# A nanobody against bacterial glutathione S-transferase GST-6.0

The starting design was a 125-residue nanobody, modelled with all three of its binding loops against a largely helical patch of the bacterial glutathione S-transferase GST-6.0. All structures and outcomes here were computed rather than measured, and real binding may differ.

Target sequence: MSITLHHVPFSRSFRVLWLLEELGLSAQIVMHSIRAGTMRQPDMRALSPAGRVPALEIDGMCLFESGAIVEYLAETHPEAGLAALPGTPDRARYLQMVHFAETQASLLEQLNMSHVFLRDPAQASPTVIKLTTMRLHATLGALESLLGDQEFLLAQGFSAADIMMGFNLFAAPYYVDLAEFPKLCAYRDRIAARPAYVAARAKDGEQEFYTQDFYPVPEGA

Starting nanobody sequence: QVQLQESGGGLVQAGGSLRLSCAASGRIRSIRIFGWYRQAPGKEREFVATIAVSGLTYYADSVKGRFTISRDNAKNTVYLQMNSLKPEDTAVYYCAATNNWNVIGGLEEGDYKYWGQGTQVTVSS

This is the structural model for those sequences.
């Protein structure tokens, strides 16, 4: 019956923290630190074999992968209307957007590794940073087009797809000037105004990775 | 480094109008949020209005319906159209800006990294 979320501030586990607020579910939040290595401890590795967050303890089991956790919670609380269930008009687009959000988040993680997490910054590849940034930029352009004039990603309204993608839009500005995408800017402001988002941000915690507001592609790349 | 330059302040009679401008310069990407704050003599600086690059706006209750914030994204310039001015609007008006995309709304002074020098607005009775 109890819910426990293993969380690192400003990471993909925020997707789950936010979804719990949208569902009105109470959870114990266990804070982890990448810098302190808390996710490598034996009890954490038993819950999350790769030592990563989010990990969610619920109903006598533990789930990892933020996308899986988000889909599971949305589908097991259908009264909230945050999933597009099989056989519904939005189902195909819902699946597409959830998985596209993970593709984009992987590019963001690669840029985090290159700009933020290397012990020796001289080991970063300017060429890989440039190519990864160009790919991220292309996915933002695609997302701008896919959103179009819609309020949210699905015709049915706000959904778990917006939670998956919304995290990316709060992380992407560290690497790409989001002002290039006016519809995404409006969309981001719209989802950030949600009371559940505001509540989740209050519980997120102090981040320990970013030291700059923007990380440019290195000169000469 | 972003530098902010306010203009358009001055003396106006109660019921009058004034338009403030603030231009951002320096090595900049688009400004994510501009804000206007004001400080009357002997009082703390207070929020007036804010505008995001998306066009989303917020206003202090004391100025709603009288003041309009707008921006020109191509020029990185923010404006404050002040109508139906009252003597209690007398203050130094400060332009503020942030490029931090994790700021929500821009309603608090701590949200802003860059501040202008201020421009005096005086409303006579």
């Amino acid at each position: 019956m109890s819910i426990t979320l293993h969380h690192v501030p400003f990471s993909r586990s925020f997707r789950v923290l936010w979804l719990l607020e949208e569902l009105g579910l109470s959870a114990q939040i266990v804070m982890h630190s990448i810098r302190a290595g808390t996710m490598r401890q034996p009890d954490m590795r038993a819950l999350s074999p790769a030592g990563r967050v989010p990990a969610l303890e619920i109903d006598g089991m533990c789930l990892f992968e933020s996308g899986a956790i988000v889909e599971y919670l949305a589908e097991t609380h259908p009264e909230a209307g945050l999933a597009a269930l099989p056989g519904t008009p939005d189902r195909a687009r819902y699946l597409q957007m959830v998985h596209f959000a993970e593709t984009q988040a992987s590019l963001l993680e690669q840029l985090n590794m290159s700009h933020v997490f290397l012990r020796d910054p001289a080991q970063a590849s300017p060429t890989v940073i440039k190519l990864t940034t160009m790919r991220l930029h292309a996915t933002l352009g695609a997302l701008e087009s896919l959103l179009g004039d819609q309020e949210f990603l699905l015709a049915q309204g706000f959904s778990a797809a917006d939670i998956m993608m919304g995290f990316n839009l709060f992380a992407a500005p560290y690497y790409v000037d989001l002002a290039e995408f006016p519809k995404l800017c409006a969309y981001r402001d719209r989802i950030a105004a949600r009371p559940a988002y505001v509540a989740a941000r209050a519980k997120d915690g102090e981040q320990e990775f970013y030291t700059q507001d923007f990380y440019p592609v290195p000169e000469g790349a | 480094q972003v530098q902010l330059q306010e203009s358009g302040g001055g003396l106006v009679q109660a019921g009058g109008s004034l338009r403030l401008s603030c231009a951002a310069s320096g090595r900049i990407r688009s400004i994510r949020i501009f804000g206007w704050y004001r400080q009357a003599p002997g009082k703390e600086r207070e929020f007036v209005a804010t505008i995001a690059v998306s066009g989303l706006t917020y206003y202090a209750d004391s100025v709603k319906g009288r003041f309009t914030i707008s921006r020109d994204n191509a020029k990185n310039t923010v404006y404050l159209q002040m109508n139906s001015l009252k003597p209690e609007d007398t203050a130094v008006y400060y332009c503020a800006a942030t490029n931090n995309w994790n700021v929500i709304g821009g309603l608090e002074e701590g949200d802003y990294k860059y501040w202008g020098q201020g421009t005096q607005v005086t409303v006579s009775s």

Residues are numbered sequentially along each chain. In the binder's CDR1, Arg29 lay against target Asp177 and Phe214, while Arg32 paired with target Asp189. Val53, Ser54 and Leu56 of CDR2 covered target Cys185, Ala186 and Asp189. From CDR3, Trp101 nestled among target Pro173, Leu178, Cys185 and Arg188, Asn102 reached target Phe10 and Tyr174, and Ile104 met target Tyr197.

Each design was compared with the parent sequence, the best found up to that point.

## 1. Leucine 56 to tyrosine

Predicted affinity fell steeply when leucine 56 became tyrosine. The CDR2 leucine had rested against target Asp189, whereas the variant could not be placed reliably. The larger, rigid ring may have been hard to accommodate against the helix.

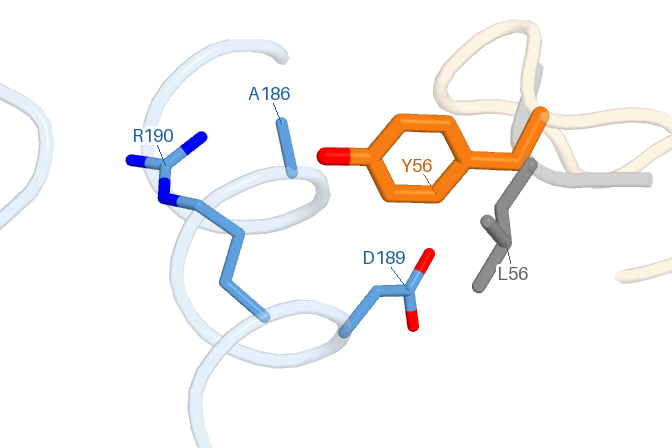
Leucine 56 to tyrosine, with the old side chain gray, the new one orange, and target Ala186, Asp189 and Arg190 blue. Each close-up shows one of several predicted models, with close polar atoms joined by dashes; the description keeps to bonds found in a majority of the models.

## 2. Serine 30 to isoleucine

Changing serine 30 to isoleucine made the modelled hold much looser. This CDR1 serine had only grazed target Asp177 and Ala179, and no dependable complex emerged after the mutation. A branched hydrocarbon probably suited the nearby carboxylate less than a small hydroxyl did.

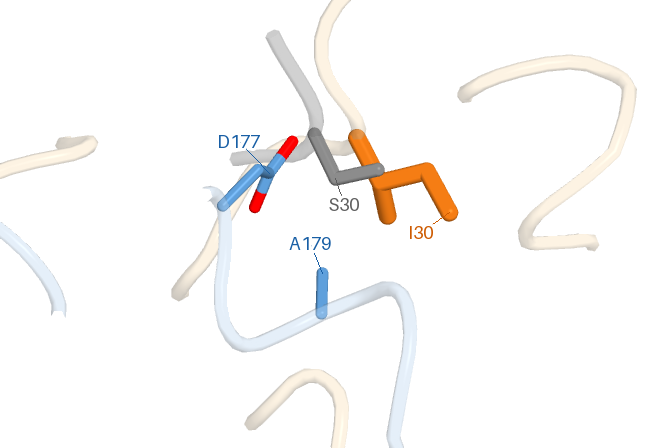
Serine 30 to isoleucine, beside target Asp177 and Ala179.

## 3. Asparagine 102 to glutamate

Mutating asparagine 102 to glutamate was predicted to weaken binding greatly. The CDR3 asparagine had touched target Phe10 and hydrogen-bonded to target Tyr174; the variant's position was uncertain. The cost of partly burying a charge among aromatic rings is a plausible cause.

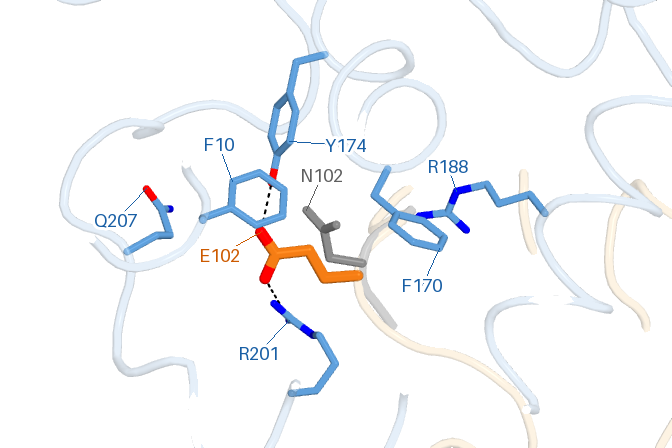
Asparagine 102 to glutamate, among target Phe10, Phe170, Tyr174 and Arg188.

## 4. Serine 54 to lysine

Computed affinity dropped sharply for serine 54 to lysine. In CDR2, the serine had fitted against target Cys185 and Ala186 and hydrogen-bonded to target Asp189. Lysine gave no trustworthy arrangement, perhaps because a long chain had no room so near the helix.

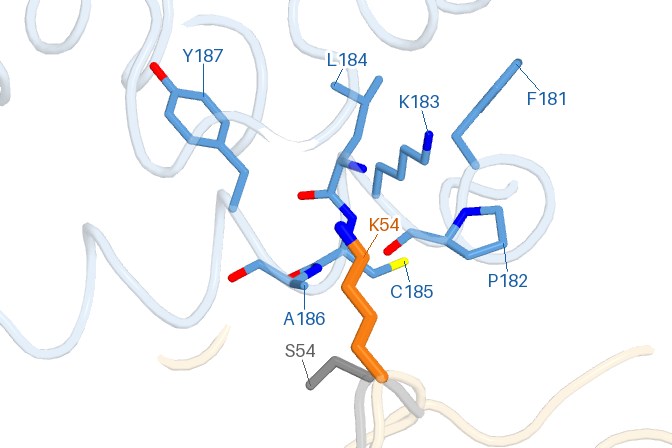
Serine 54 to lysine, overlaid on the parent's pose near target Cys185 and Ala186.

## 5. Alanine 52 to proline

With alanine 52 changed to proline, the predicted hold was looser. Alanine had made only glancing contact with target Asp189, and the variant lacked a clear placement. So slight a contact explains little, though proline may have distorted the CDR2 backbone.

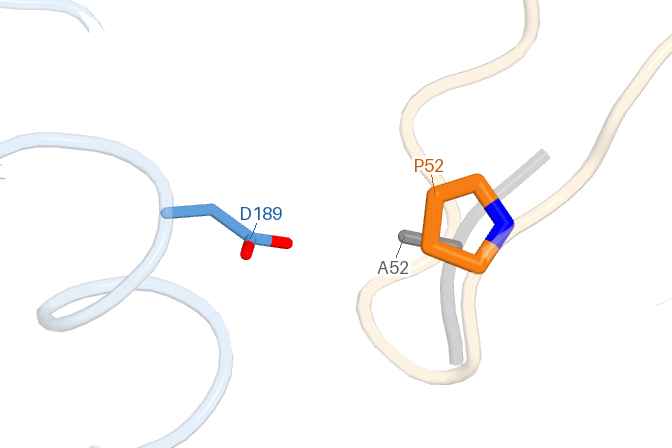
Alanine 52 to proline, near target Asp189.

## 6. Serine 54 to histidine

Serine 54 to histidine was expected to weaken binding severely. Serine's close fit at target Cys185, Ala186 and Asp189 gave way to an ill-defined complex. Histidine can also form hydrogen bonds, so its bulk was the likelier obstacle.

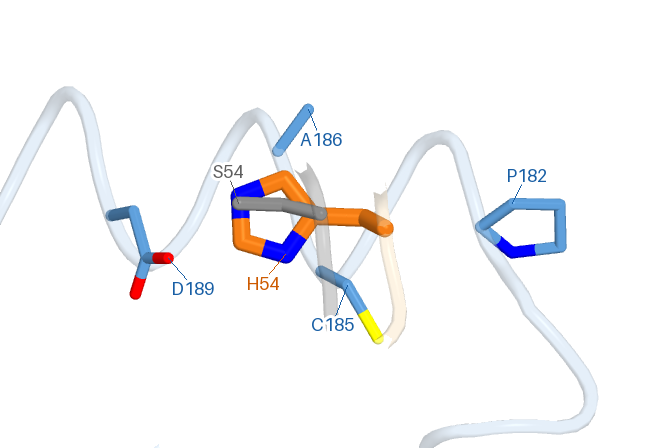
Serine 54 to histidine, with target Pro182, Cys185, Ala186 and Asp189.

## 7. Isoleucine 104 to glutamate

Predicted affinity was far lower for isoleucine 104 to glutamate. The CDR3 isoleucine had leaned on target Tyr197, but the variant found no convincing orientation. That aromatic surface appeared to prefer a nonpolar partner to a strongly hydrated carboxylate.

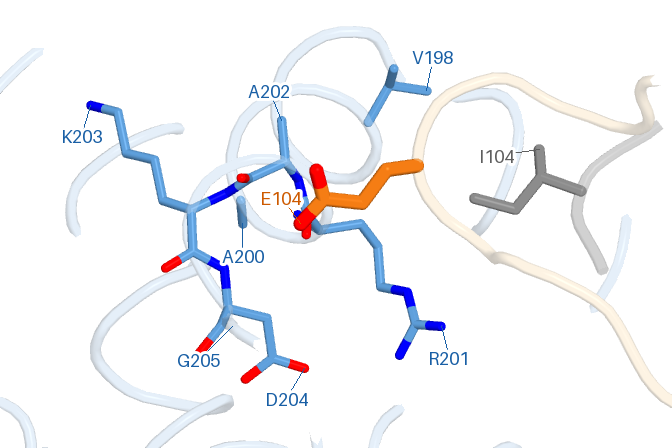
Isoleucine 104 to glutamate, overlaid on the parent's pose near target Val198, Arg201 and Asp204.

## 8. Serine 54 to methionine

Changing serine 54 to methionine greatly loosened the computed hold. The hydroxyl that had bonded to target Asp189 was gone, and the binding geometry was unresolved. Charged, aromatic and nonpolar replacements had now fared alike, suggesting a limit on size.

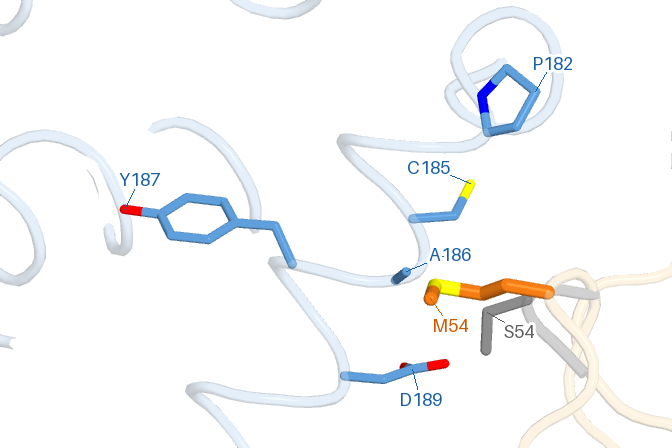
Serine 54 to methionine, overlaid on the parent's pose near target Cys185, Ala186 and Asp189.

## 9. Lysine 113 to glutamate

Lysine 113 to glutamate was predicted to weaken binding markedly. The CDR3 lysine had scarcely reached target Asp213, yet the variant could not be positioned with confidence. Because charges act at a distance, the reversal may have turned attraction into repulsion.

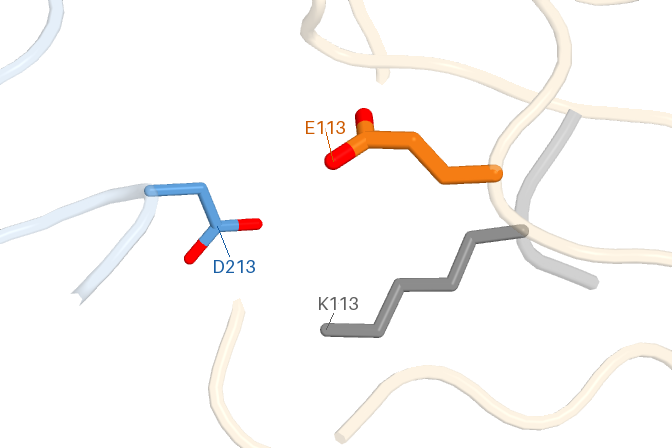
Lysine 113 to glutamate, near target Asp213.

## 10. Asparagine 99 to leucine

Predicted affinity rose for asparagine 99 to leucine. Neither residue at this CDR3 position touched the target consistently, so the effect was probably indirect. Elsewhere, binder Ser30 gained a hydrogen bond to target Asp177, while binder Ile104 lost contact with target Tyr197. This design became the parent sequence.

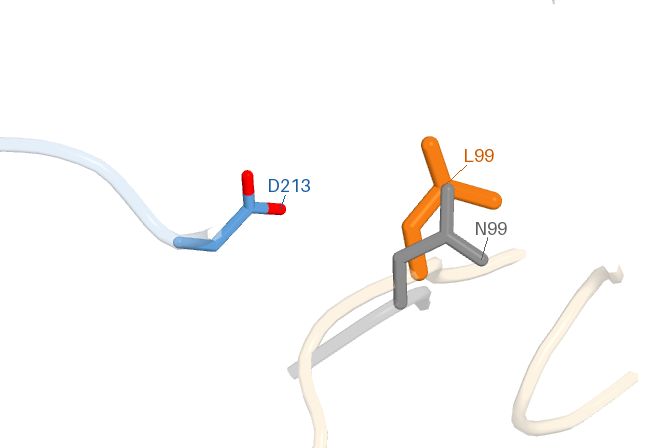
Asparagine 99 to leucine, near target Asp213.

## 11. Arginine 32 to tyrosine

Changing arginine 32 to tyrosine tightened the modelled hold. The CDR1 arginine had formed a salt bridge with target Asp189, but at the price of sitting near the positive target Arg188. Tyrosine instead hydrogen-bonded to Arg188, and relief of the repulsion may have outweighed the lost bridge.

Binder Asn102 also gained contact with target Phe10, a hydrogen bond to the backbone of target Phe170, and another from its own backbone to target Arg201. Tyr32 joined Leu99 in the parent sequence.

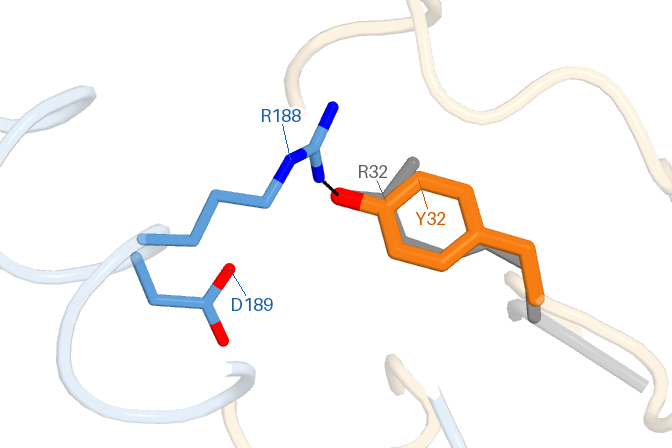
Arginine 32 to tyrosine, beside target Arg188 and Asp189.

## 12. Tyrosine 32 to tryptophan

Tyrosine 32 to tryptophan was computed to weaken binding. The indole lay against target Arg188 without tyrosine's hydrogen bond, suggesting that the hydroxyl mattered. Among other shifts, binder Asn102 lost its bond to target Phe170, and binder Ile104 traded target Arg201 for Ala192. Tyrosine was retained.

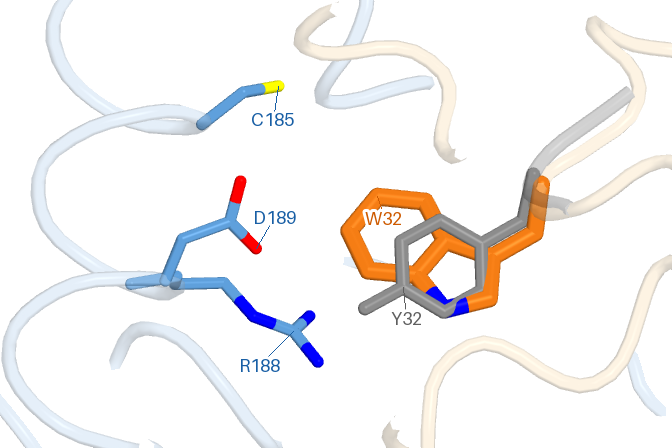
Tyrosine 32 to tryptophan, with target Cys185, Arg188 and Asp189.

## 13. Isoleucine 104 to methionine

Expected affinity went up for isoleucine 104 to methionine. In the parent sequence, isoleucine had contacted only target Arg201, whereas methionine spanned target Tyr197, Val198 and Arg201. Its longer, flexible, nonpolar chain presumably followed the helix surface better. Binder Ser54 also picked up contact with target Ala186, and Met104 was carried forward.

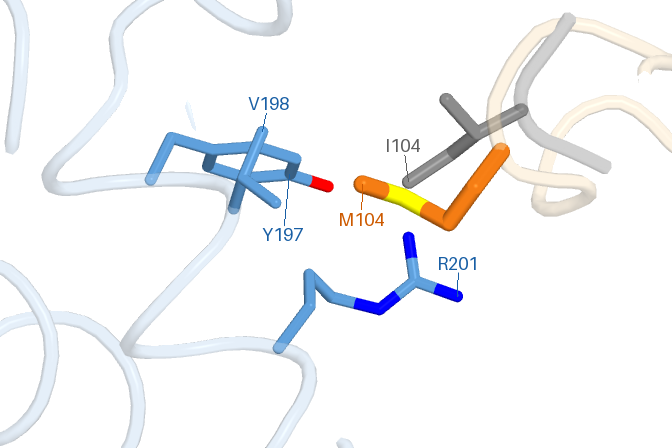
Isoleucine 104 to methionine, against target Tyr197, Val198 and Arg201.

## 14. Serine 30 to arginine

With serine 30 changed to arginine, the predicted hold was far looser. Serine had hydrogen-bonded to target Asp177 through both backbone and side chain. Arginine replaced these bonds with a salt bridge and lay along target Asp177 and Ala179, while binder Val53 and Ser54 lost contact with target Cys185 and Ala186, respectively. Its bulk may have unseated CDR2.

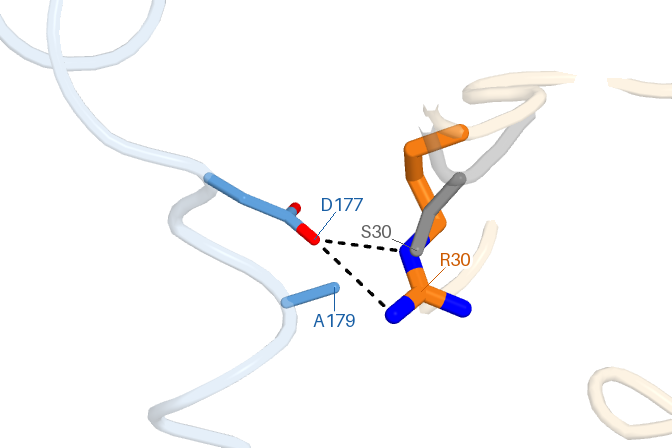
Serine 30 to arginine, beside target Asp177 and Ala179.

## 15. Leucine 56 to aspartate

Leucine 56 to aspartate was predicted to weaken binding. Where leucine had offered target Asp189 a neutral surface, aspartate brought a second negative charge, and the two probably repelled each other. Binder Ser54 also parted from target Ala186.

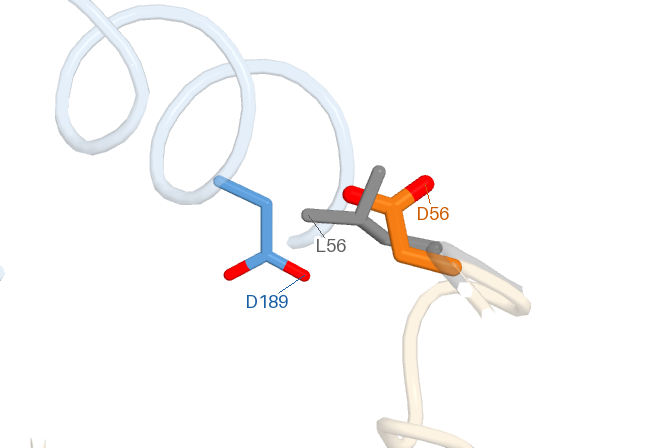
Leucine 56 to aspartate, beside target Asp189.

## 16. Asparagine 102 to glutamine

Predicted affinity stayed about the same for asparagine 102 to glutamine. The longer amide kept the contacts with target Phe10, Phe170 and Arg201 but lost the hydrogen bonds to target Tyr174 and Arg188. New packing against Tyr174, and between binder Asn100 and target Asp213, may have compensated. The parent sequence kept asparagine.

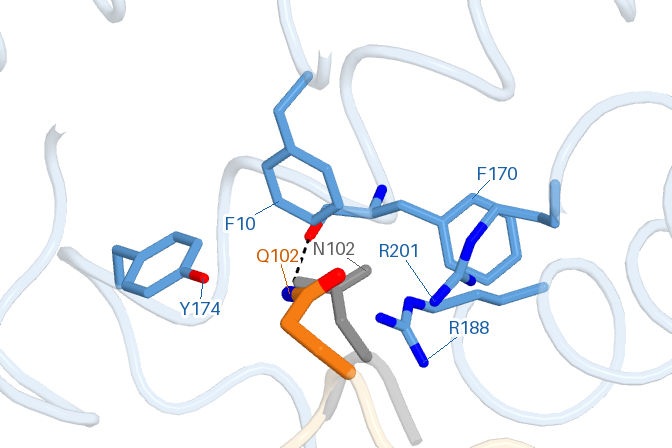
Asparagine 102 to glutamine, among target Phe10, Phe170, Tyr174, Arg188 and Arg201.

## 17. Asparagine 100 to arginine

Changing asparagine 100 to arginine left the computed hold much looser. The CDR3 asparagine had merely brushed target Tyr174 and Asp213, and the variant had no reliable placement. These contacts did not account for so large a loss.

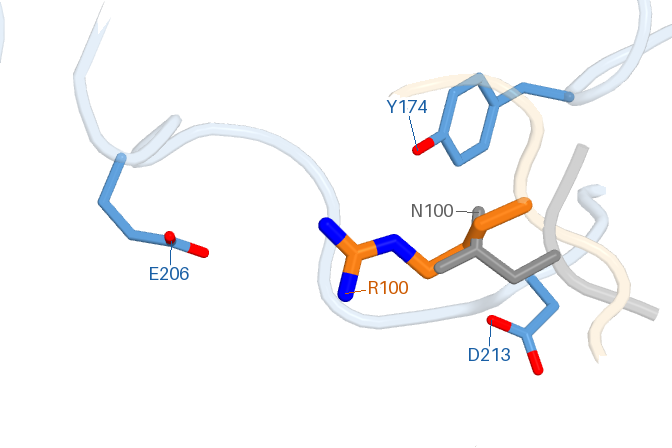
Asparagine 100 to arginine, near target Tyr174, Glu206 and Asp213.

## The final design and the target's preferences

Design 13 was the best overall, with predicted binding far stronger than at the start. It combined arginine 32 to tyrosine, asparagine 99 to leucine and isoleucine 104 to methionine.

Final nanobody sequence: QVQLQESGGGLVQAGGSLRLSCAASGRIRSIYIFGWYRQAPGKEREFVATIAVSGLTYYADSVKGRFTISRDNAKNTVYLQMNSLKPEDTAVYYCAATLNWNVMGGLEEGDYKYWGQGTQVTVSS

In its confidently modelled complex, binder Tyr32 hydrogen-bonded to both target Arg188 and Asp189, and binder Leu99 lay against target Asp213.

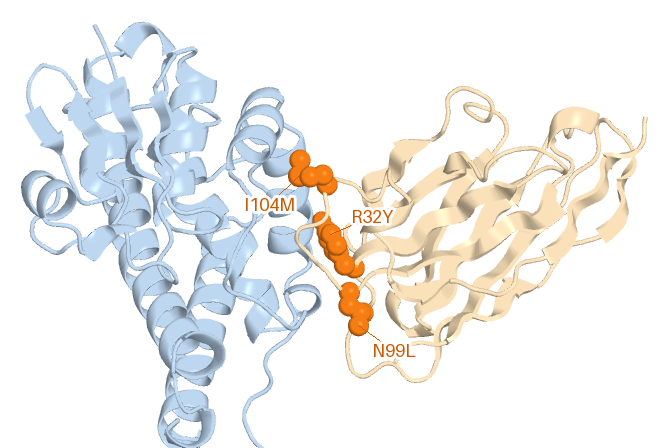
The final complex, with the target pale blue, the binder pale orange and the mutated side chains as orange spheres.

The predictions favored small polar residues where the binder approached closely: Ser30 at target Asp177, and Ser54 at target Cys185, Ala186 and Asp189. They preferred a neutral hydrogen-bonding partner, Tyr32, beside the target's oppositely charged Arg188 and Asp189, and accepted either amide at binder position 102. Nonpolar chains suited binder positions 56, 99 and 104, with methionine best of those tried at 104. Binder Trp101 remained central to the interface, although it was never varied.

The predictions disfavored bulk at binder positions 30 and 54, tyrosine at 56, tryptophan at 32, proline at 52, arginine at 100, and negative charge at 56, 102, 104 or 113. At positions 30 and 32, a neutral hydrogen bond served better in the models than a salt bridge.